# Minibinder mutations against ribosomal protein S8

The target was the 30S small subunit ribosomal protein S8 from Tremellomycetes.

Target sequence: MSRLGSLPANLCAHLQNTSRSFHPRACIPYTNSALAISNILLRSGLVSNISLGSPAGPDPASFNTLPVPAKKLWIGLKHRDGQPVLRRMNLVSKPSFRVVVSKEELGRLLVGKRARNVPGVGIGEILIVKTPEDRREGRSNAERYMEGWEAFRAGLGGEVICRVA

Starting binder sequence: SGPDFDVILADTPEELRDEMLDQGFWFVLGGATDEEVEALLEQIEAANPHISPEKMQELKDEFLAWIEIQLAEDAQ

Structure prediction before any mutation:
């Protein structure tokens, strides 16, 4: 089996498994998109904090001097009444089968109805959406990520990246 | 159907590196195959002819090394 062929949705699985195991922090590779998705989790109350660092832990002061493979994003996890706050994180759109919805289809999903063969949003669940690219207006790839209701209120659809509960 | 990647185009090698790592985030998040990675790298090279072949090879090697490091860390 090739190394890349054994690369499942490790980020989603990692965050979910780490939270279910009651670890106080999770470590993921830093990319601009990872930071954008993590900020959505923070704004949604699903995680407690975000820190730049290395495999050894949060270290924002040295972050910019690290080689790229050593740059990590540390995410503080929440637990309440003996249960994880971040319970599930599942990938929806995949390179092998992209799931792109219009504003109208996104609206259906957000109110719990099926669209594009994707189940509607459940109780306490959010969608993370990657909105259409517009590099002429200076929007970076990371700025394209929005929570589902945020995208809908902005009049946008997009690619349904993952579901988080 | 085959993989459907956003076109990755950047003005400088440094910007291109950042965009390639964002696509690597997709692979870490989404479980891409070796064939999908090779297709992505071919598309990136084709879309950025202003980047010298030597610098392009550096970027591709860095991307693949980055993926291998993430896989090795995840296996621990």
């Amino acid at each position: 089996m090739s190394r890349l062929g054994s690369l499942p949705a490790n980020l989603c699985a990692h965050l979910q498994n780490t939270s279910r195991s009651f670890h106080p922090r999770a470590c993921i590779p830093y990319t601009n998109s990872a930071l954008a998705i993590s900020n959505i989790l923070l704004r949604s109350g699903l995680v407690s904090n975000i820190s730049l660092g290395s495999p050894a832990g949060p270290d924002p002061a040295s972050f910019n001097t690290l080689p790229v493979p050593a740059k990590k994003l540390w995410i503080g996890l929440k637990h309440r009444d003996g249960q994880p706050v971040l319970r599930r994180m599942n990938l929806v759109s995949k390179p092998s089968f992209r799931v792109v919805v219009s504003k109208e289809e996104l609206g259906r999903l957000l109110v719990g109805k099926r669209a594009r063969n994707v189940p509607g949003v459940g109780i306490g669940e959010i969608l993370i959406v990657k909105t259409p690219e517009d590099r002429r207006e200076g929007r970076s790839n990371a700025e394209r990520y929005m929570e589902g209701w945020e995208a809908f209120r902005a009049g946008l659809g997009g690619e349904v990246i993952c579901r988080v509960a | 159907s085959g993989p459907d990647f956003d076109v990755i185009l950047a003005d400088t090698p440094e910007e291109l590196r950042d965009e390639m790592l964002d696509q690597g985030f997709w692979f870490v998040l989404g479980g891409a195959t070796d064939e999908e990675v090779e297709a992505l790298l071919e598309q990136i090279e084709a879309a950025n002819p202003h980047i010298s072949p030597e610098k392009m090879q550096e970027l591709k090697d860095e991307f693949l090394a980055w993926i291998e490091i993430q896989l090795a860390e995840d296996a621990q």

All structures and effects described here were computed by a prediction model rather than measured, and real binding may differ.

## F27L and L29V

Computationally, the mutant carrying F27L and L29V bound less well than its parent, the starting design. Both positions lay in helix 1, where F27 had no steady contact and L29 rested against target L11 and C12. The shorter valine may have fallen short of those residues, but the mutant had no reliable pose, and either mutation could have been responsible.

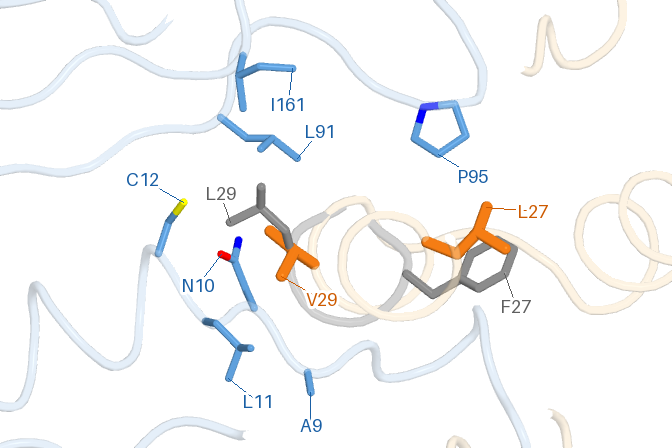
F27L and L29V near target L11, C12 and P95, with old side chains gray, new ones orange and target residues blue. Each close-up shows one of several predicted models, with close polar atoms joined by dashes; the text goes by what most predictions agree on, which may be fewer bonds.

## L9P and W26F

The sequence containing L9P and W26F was predicted to bind much more tightly, and it became the parent. Loop position 9 made no steady contact as either residue. In helix 1, W26 had lain against target I161, whereas F26 also reached S33, I37 and Y145. The smaller ring plausibly seated better in this largely hydrophobic patch, though proline could also have helped by stiffening the loop. Binder D4 replaced D6 as the salt-bridge partner of target R98.

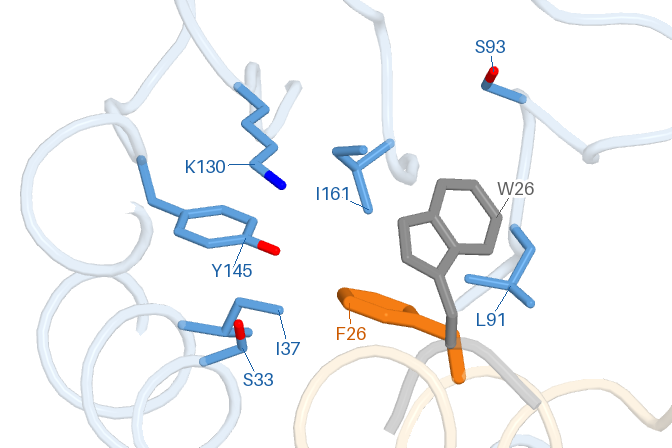
W26F among target S33, I37, Y145 and I161.

## G30W and W66R

Predicted binding deteriorated sharply after G30W and W66R, and no dependable pose emerged. G30 in helix 1 had only grazed target L91, while W66 in helix 3 had covered target P29, T31, V68 and P69. A bulky ring at 30 may have crowded the interface, or a charge at 66 may have been ill suited to that mostly nonpolar surface.

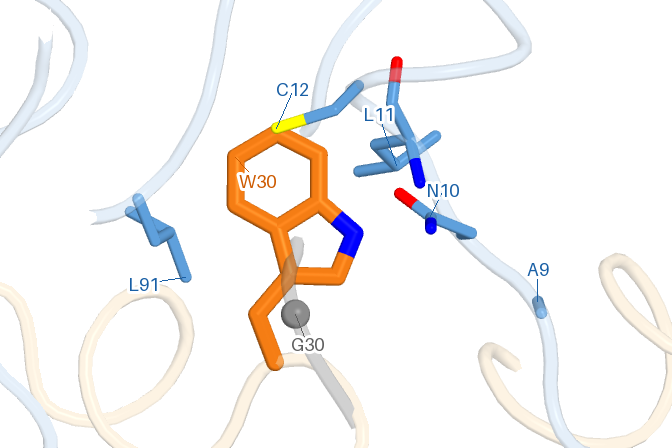
G30W, overlaid on the parent's pose, near target L11, C12 and L91.

## F5L and L29M

The mutant with F5L and L29M was predicted to be far looser than the parent and could not be placed confidently. F5, in the N-terminal loop, had leaned on target P95, a natural partner for an aromatic ring. L29 had nestled against target L11, C12 and L91, with a backbone hydrogen bond to L11. Both replacements stayed hydrophobic, suggesting that shape mattered at one or both sites.

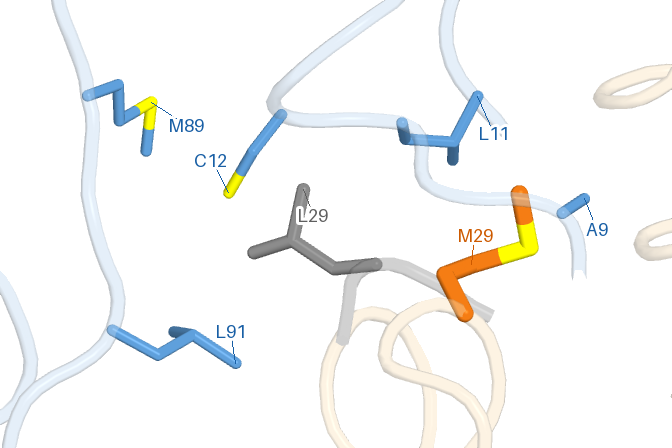
L29M, overlaid on the parent's pose, near target L11, C12 and L91.

## D6R

Computationally, the D6R mutant bound far worse than the parent, without a trustworthy pose. D6, in the N-terminal loop, had formed salt bridges with target K130 and R144, although it also lay near the acidic E159. Reversing its charge probably turned attraction to those basic residues into repulsion, outweighing any benefit near E159.

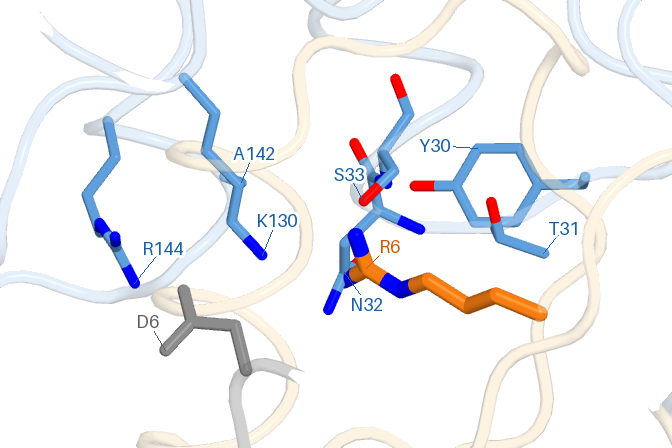
D6R, overlaid on the parent's pose, near target K130 and R144.

## D4Q and E19Q

The sequence containing D4Q and E19Q was expected to bind much more loosely, and its placement was uncertain. Loop residue D4 had paired with target R98 through a salt bridge and with P95 through a backbone hydrogen bond. E19 in helix 1 had hydrogen-bonded to target N141. Glutamine can hydrogen-bond but cannot form a salt bridge, making position 4 the likelier, though unproven, cause.

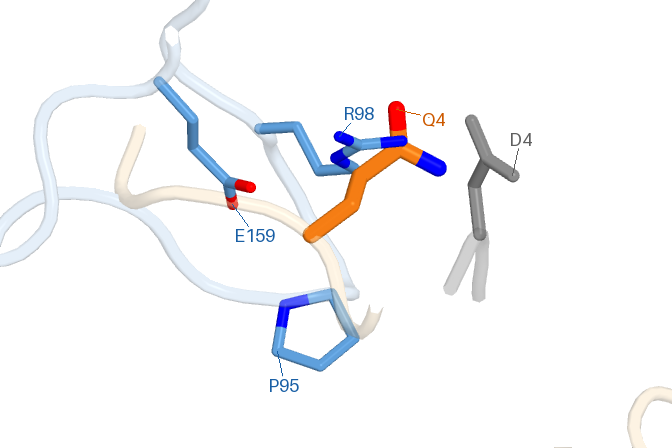
D4Q, overlaid on the parent's pose, near target P95, R98 and E159.

## W66H

Modelled binding fell steeply after W66H alone, leaving no reliable pose. Histidine is aromatic, but smaller and more polar than tryptophan, and probably could not cover the target surface formed by P29, T31, V68 and P69. Together with the earlier W66R mutant, this suggested that helix 3 needed a broad nonpolar ring here.

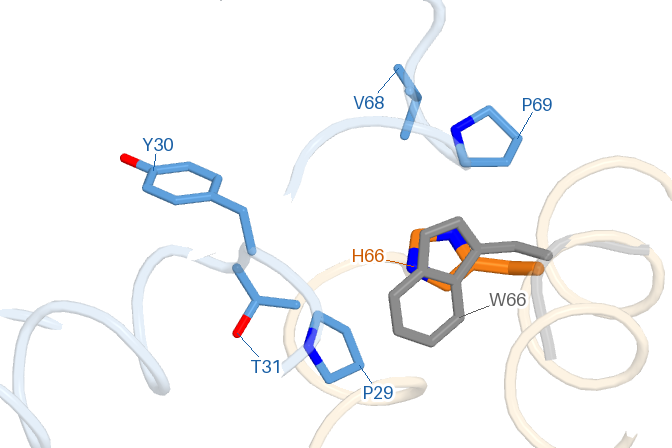
W66H, overlaid on the parent's pose, near target P29, T31, V68 and P69.

## D22N and D74E

With D22N and D74E, the binder was predicted to be much weaker than the parent. D22 in helix 1 had hydrogen-bonded to target T31 and S33 and to the backbone of N32 and S33. N22 kept only a backbone bond and packing with S33, perhaps because an amide accepts hydrogen bonds less well than a carboxylate. In helix 3, D74 had rested on target A9, whereas E74 merely brushed A9 and H14. The pose shifted, and binder E19 gained a salt bridge to target K130 while D4 lost its bridge to R98.

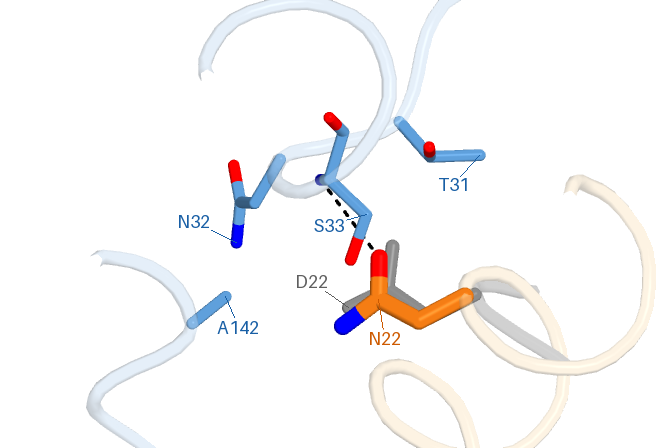
D22N near target T31, N32 and S33.

## D4T

Computationally, the D4T mutant bound far less well than the parent and had no credible pose. Threonine could in principle keep the loop's backbone bond to target P95, but not the salt bridge to R98. As a lone mutation, it implicated the aspartate side chain directly, most likely its charge.

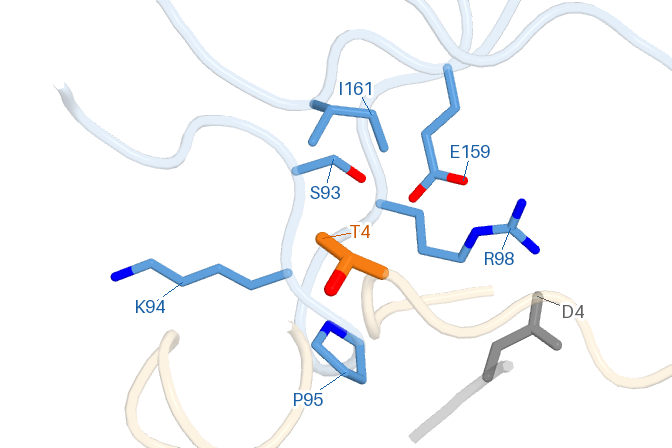
D4T, overlaid on the parent's pose, near target P95 and R98.

## D4P and F25M

The sequence containing D4P and F25M was predicted to bind far more loosely, with no dependable placement. Proline again removed the charge facing target R98, and it lacks a backbone NH. In helix 1, methionine replaced a ring that had fitted against target I28, P29, T31 and A34. Since changing D4 alone had already been costly, little could be inferred about F25M.

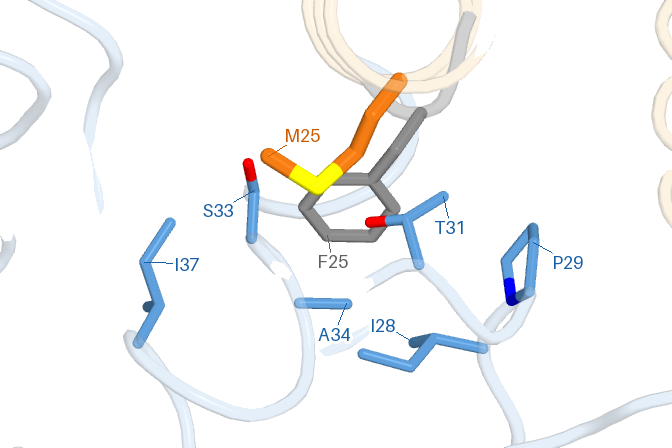
F25M near target I28, P29, T31 and A34.

## L21V and G31P

Expected binding dropped heavily after L21V and G31P, and the pose became uncertain. L21 in helix 1 had only skimmed target T31 and V68, as had G31, in the following loop, with target A9. Such light contacts did not explain the loss. The binder's fold may have suffered, since valine favors helices less than leucine and proline cannot adopt many of glycine's backbone angles.

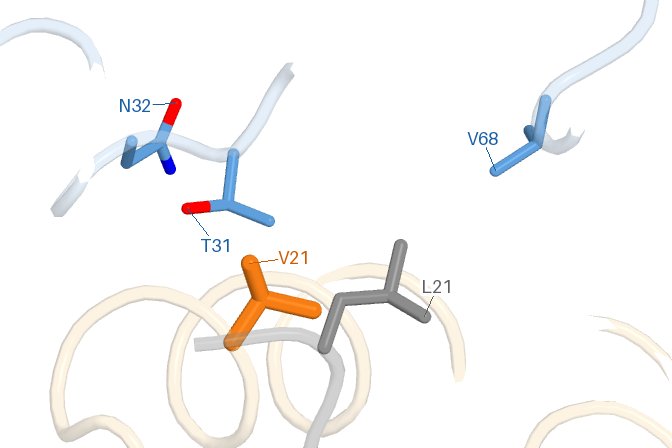
L21V, overlaid on the parent's pose, near target T31, N32 and V68.

## P3Y and D74M

The mutant with P3Y and D74M was predicted to be tighter than the parent and replaced it. In the N-terminal loop, Y3 kept proline's contact with target P95 and added S96. Near the end of helix 3, M74 extended beyond target A9 to N10, L11 and H14. Its long, uncharged side chain seemed to suit this stretch better than aspartate or glutamate, although the gain could not be assigned to either mutation. Binder F25 meanwhile traded target I28 and P29 for L11.

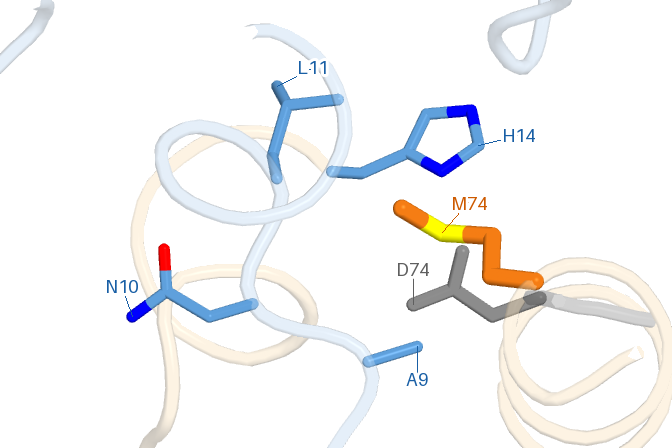
D74M near target A9, N10, L11 and H14.

## M56R

Computationally, the M56R mutant bound better than the parent and was carried forward. Neither side chain at this helix 3 position touched the target steadily, so the effect was probably indirect, perhaps through the fold or charge of this acidic binder. Binder L29 gained a backbone hydrogen bond to target C12 and packing against L91, and D22 settled against N32. Binder D6 lost its bridge to target K130, and F25 its contact with L11.

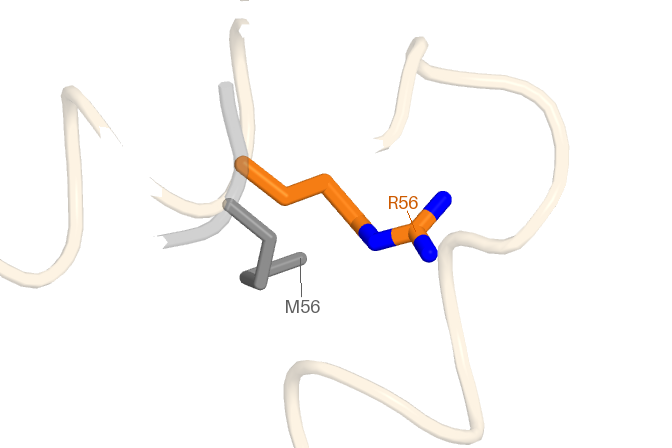
M56R, with no target residue close enough to be drawn.

## L29M and L71E

The sequence containing L29M and L71E was expected to bind much more loosely and gave no trustworthy pose. L29 had fitted against target L11, C12 and L91, while L71 in helix 3 had lain against target L4 and L7. A carboxylate between leucines would likely be costly to bury, but L29M had also appeared in an earlier weakened mutant, so both remained suspect.

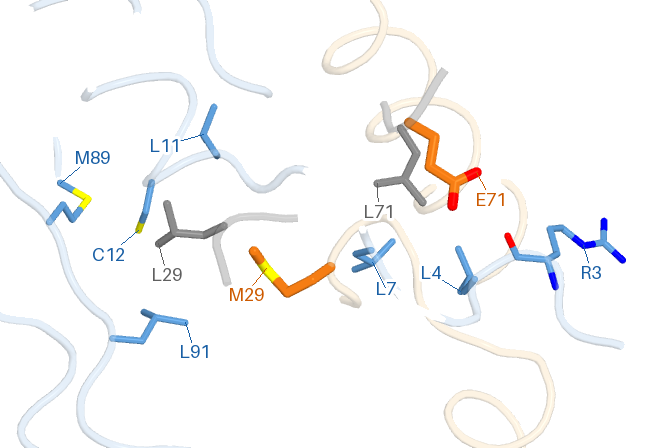
L29M and L71E, overlaid on the parent's pose, near target L4, L7, L11, C12 and L91.

## F26M and Q70N

Predicted binding deteriorated greatly after F26M and Q70N. M26 retained target I161 but lost S33, I37 and Y145, leaving the same limited contact that tryptophan had made. In helix 3, the shorter N70 still touched target P29 and hydrogen-bonded to K72, but lost its bond to the P69 backbone. Binder W66 and I69 also lost contact with target P69. Either mutation may have contributed, and new packing elsewhere, including binder L21 against target V68, apparently did not compensate.

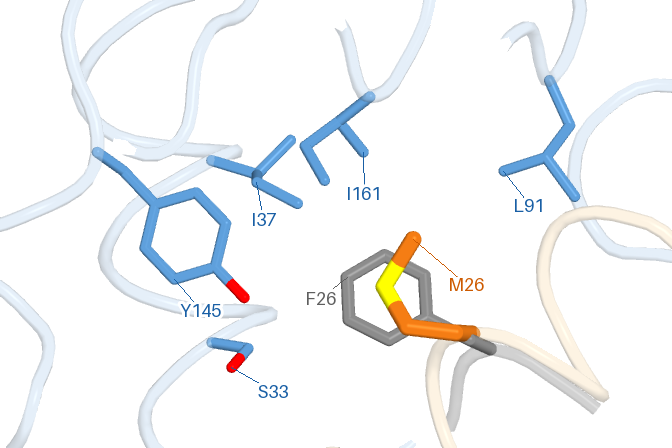
F26M among target S33, I37, Y145 and I161.

## G2D and L21Q

With G2D and L21Q, the binder was modelled as far looser than the parent. Loop residue G2 had brushed target P95 and S96, and D2 brushed only S96. Q21, like leucine, grazed target T31 and V68. These small differences did not account for the result, but the pose shifted, and packing was lost between binder D22 and target N32, and between binder V37 and target L4.

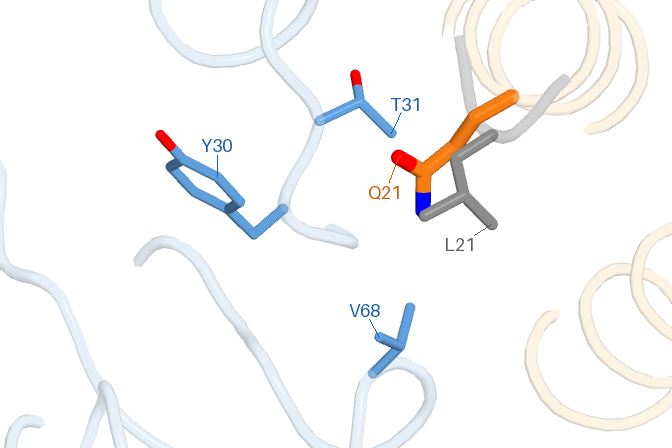
L21Q near target Y30, T31 and V68.

## Y3F and G31P

Computationally, the mutant carrying Y3F and G31P bound far worse than the parent and could not be placed reliably. Y3 had rested on target P95 and S96, and G31 had just reached target N10. Phenylalanine removed only a hydroxyl, whereas G31P had now featured in two much weaker mutants. A distorted loop after helix 1 was therefore the likelier explanation, though G31P was never tested alone.

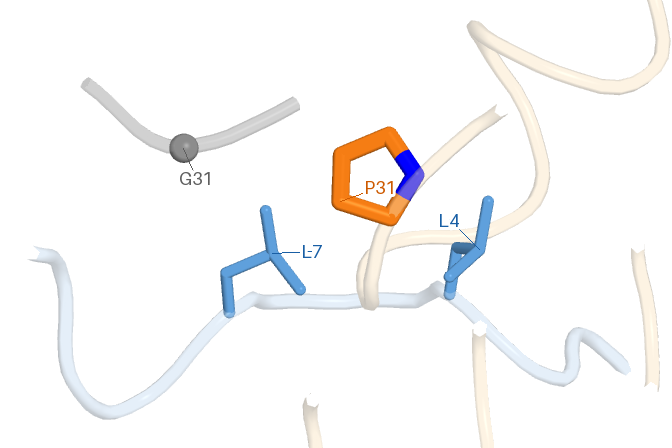
G31P, overlaid on the parent's pose, near target L4 and L7.

## What the predictions favored

The best design combined P3Y, L9P, W26F, M56R and D74M. It was predicted to bind far better than the starting design, with a confidently modelled interface.

Final binder sequence: SGYDFDVIPADTPEELRDEMLDQGFFFVLGGATDEEVEALLEQIEAANPHISPEKRQELKDEFLAWIEIQLAEMAQ

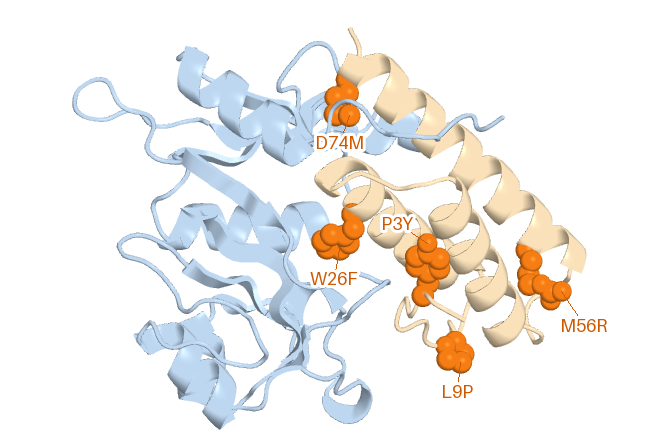
The final complex, with the target pale blue, the binder pale orange and side chains that differ from the start as orange spheres.

The predictions favored closely fitted hydrophobic side chains along helices 1 and 3. Single mutations supported a broad ring at binder position 66, over target P29, T31, V68 and P69. Paired mutations, less conclusively, supported phenylalanine at 26 against target I37, Y145 and I161, leucine at 29 against L11, C12 and L91, and methionine at 74 along A9 to L11. Binder F25 on target T31 and A34, and L71 on target L4 and L7, extended this nonpolar face.

The favored polar anchors were largely acidic. Binder D4 and D6 both ended up paired with target R98, beside Y3 and F5 on target P95, and each was sensitive to mutation alone. Binder D22 hydrogen-bonded to target T31 through S33, while Q70 and E73 engaged target K72. Away from the interface, arginine was preferred to methionine at binder position 56.

The predictions argued against neutralizing D4, reversing the charge of D6 or putting a smaller, polar residue in place of W66. More tentatively, they disfavored replacing D22, F26 or L29, adding charge at 71, and disturbing L21, G30 or G31, whose light contacts may have understated their structural role.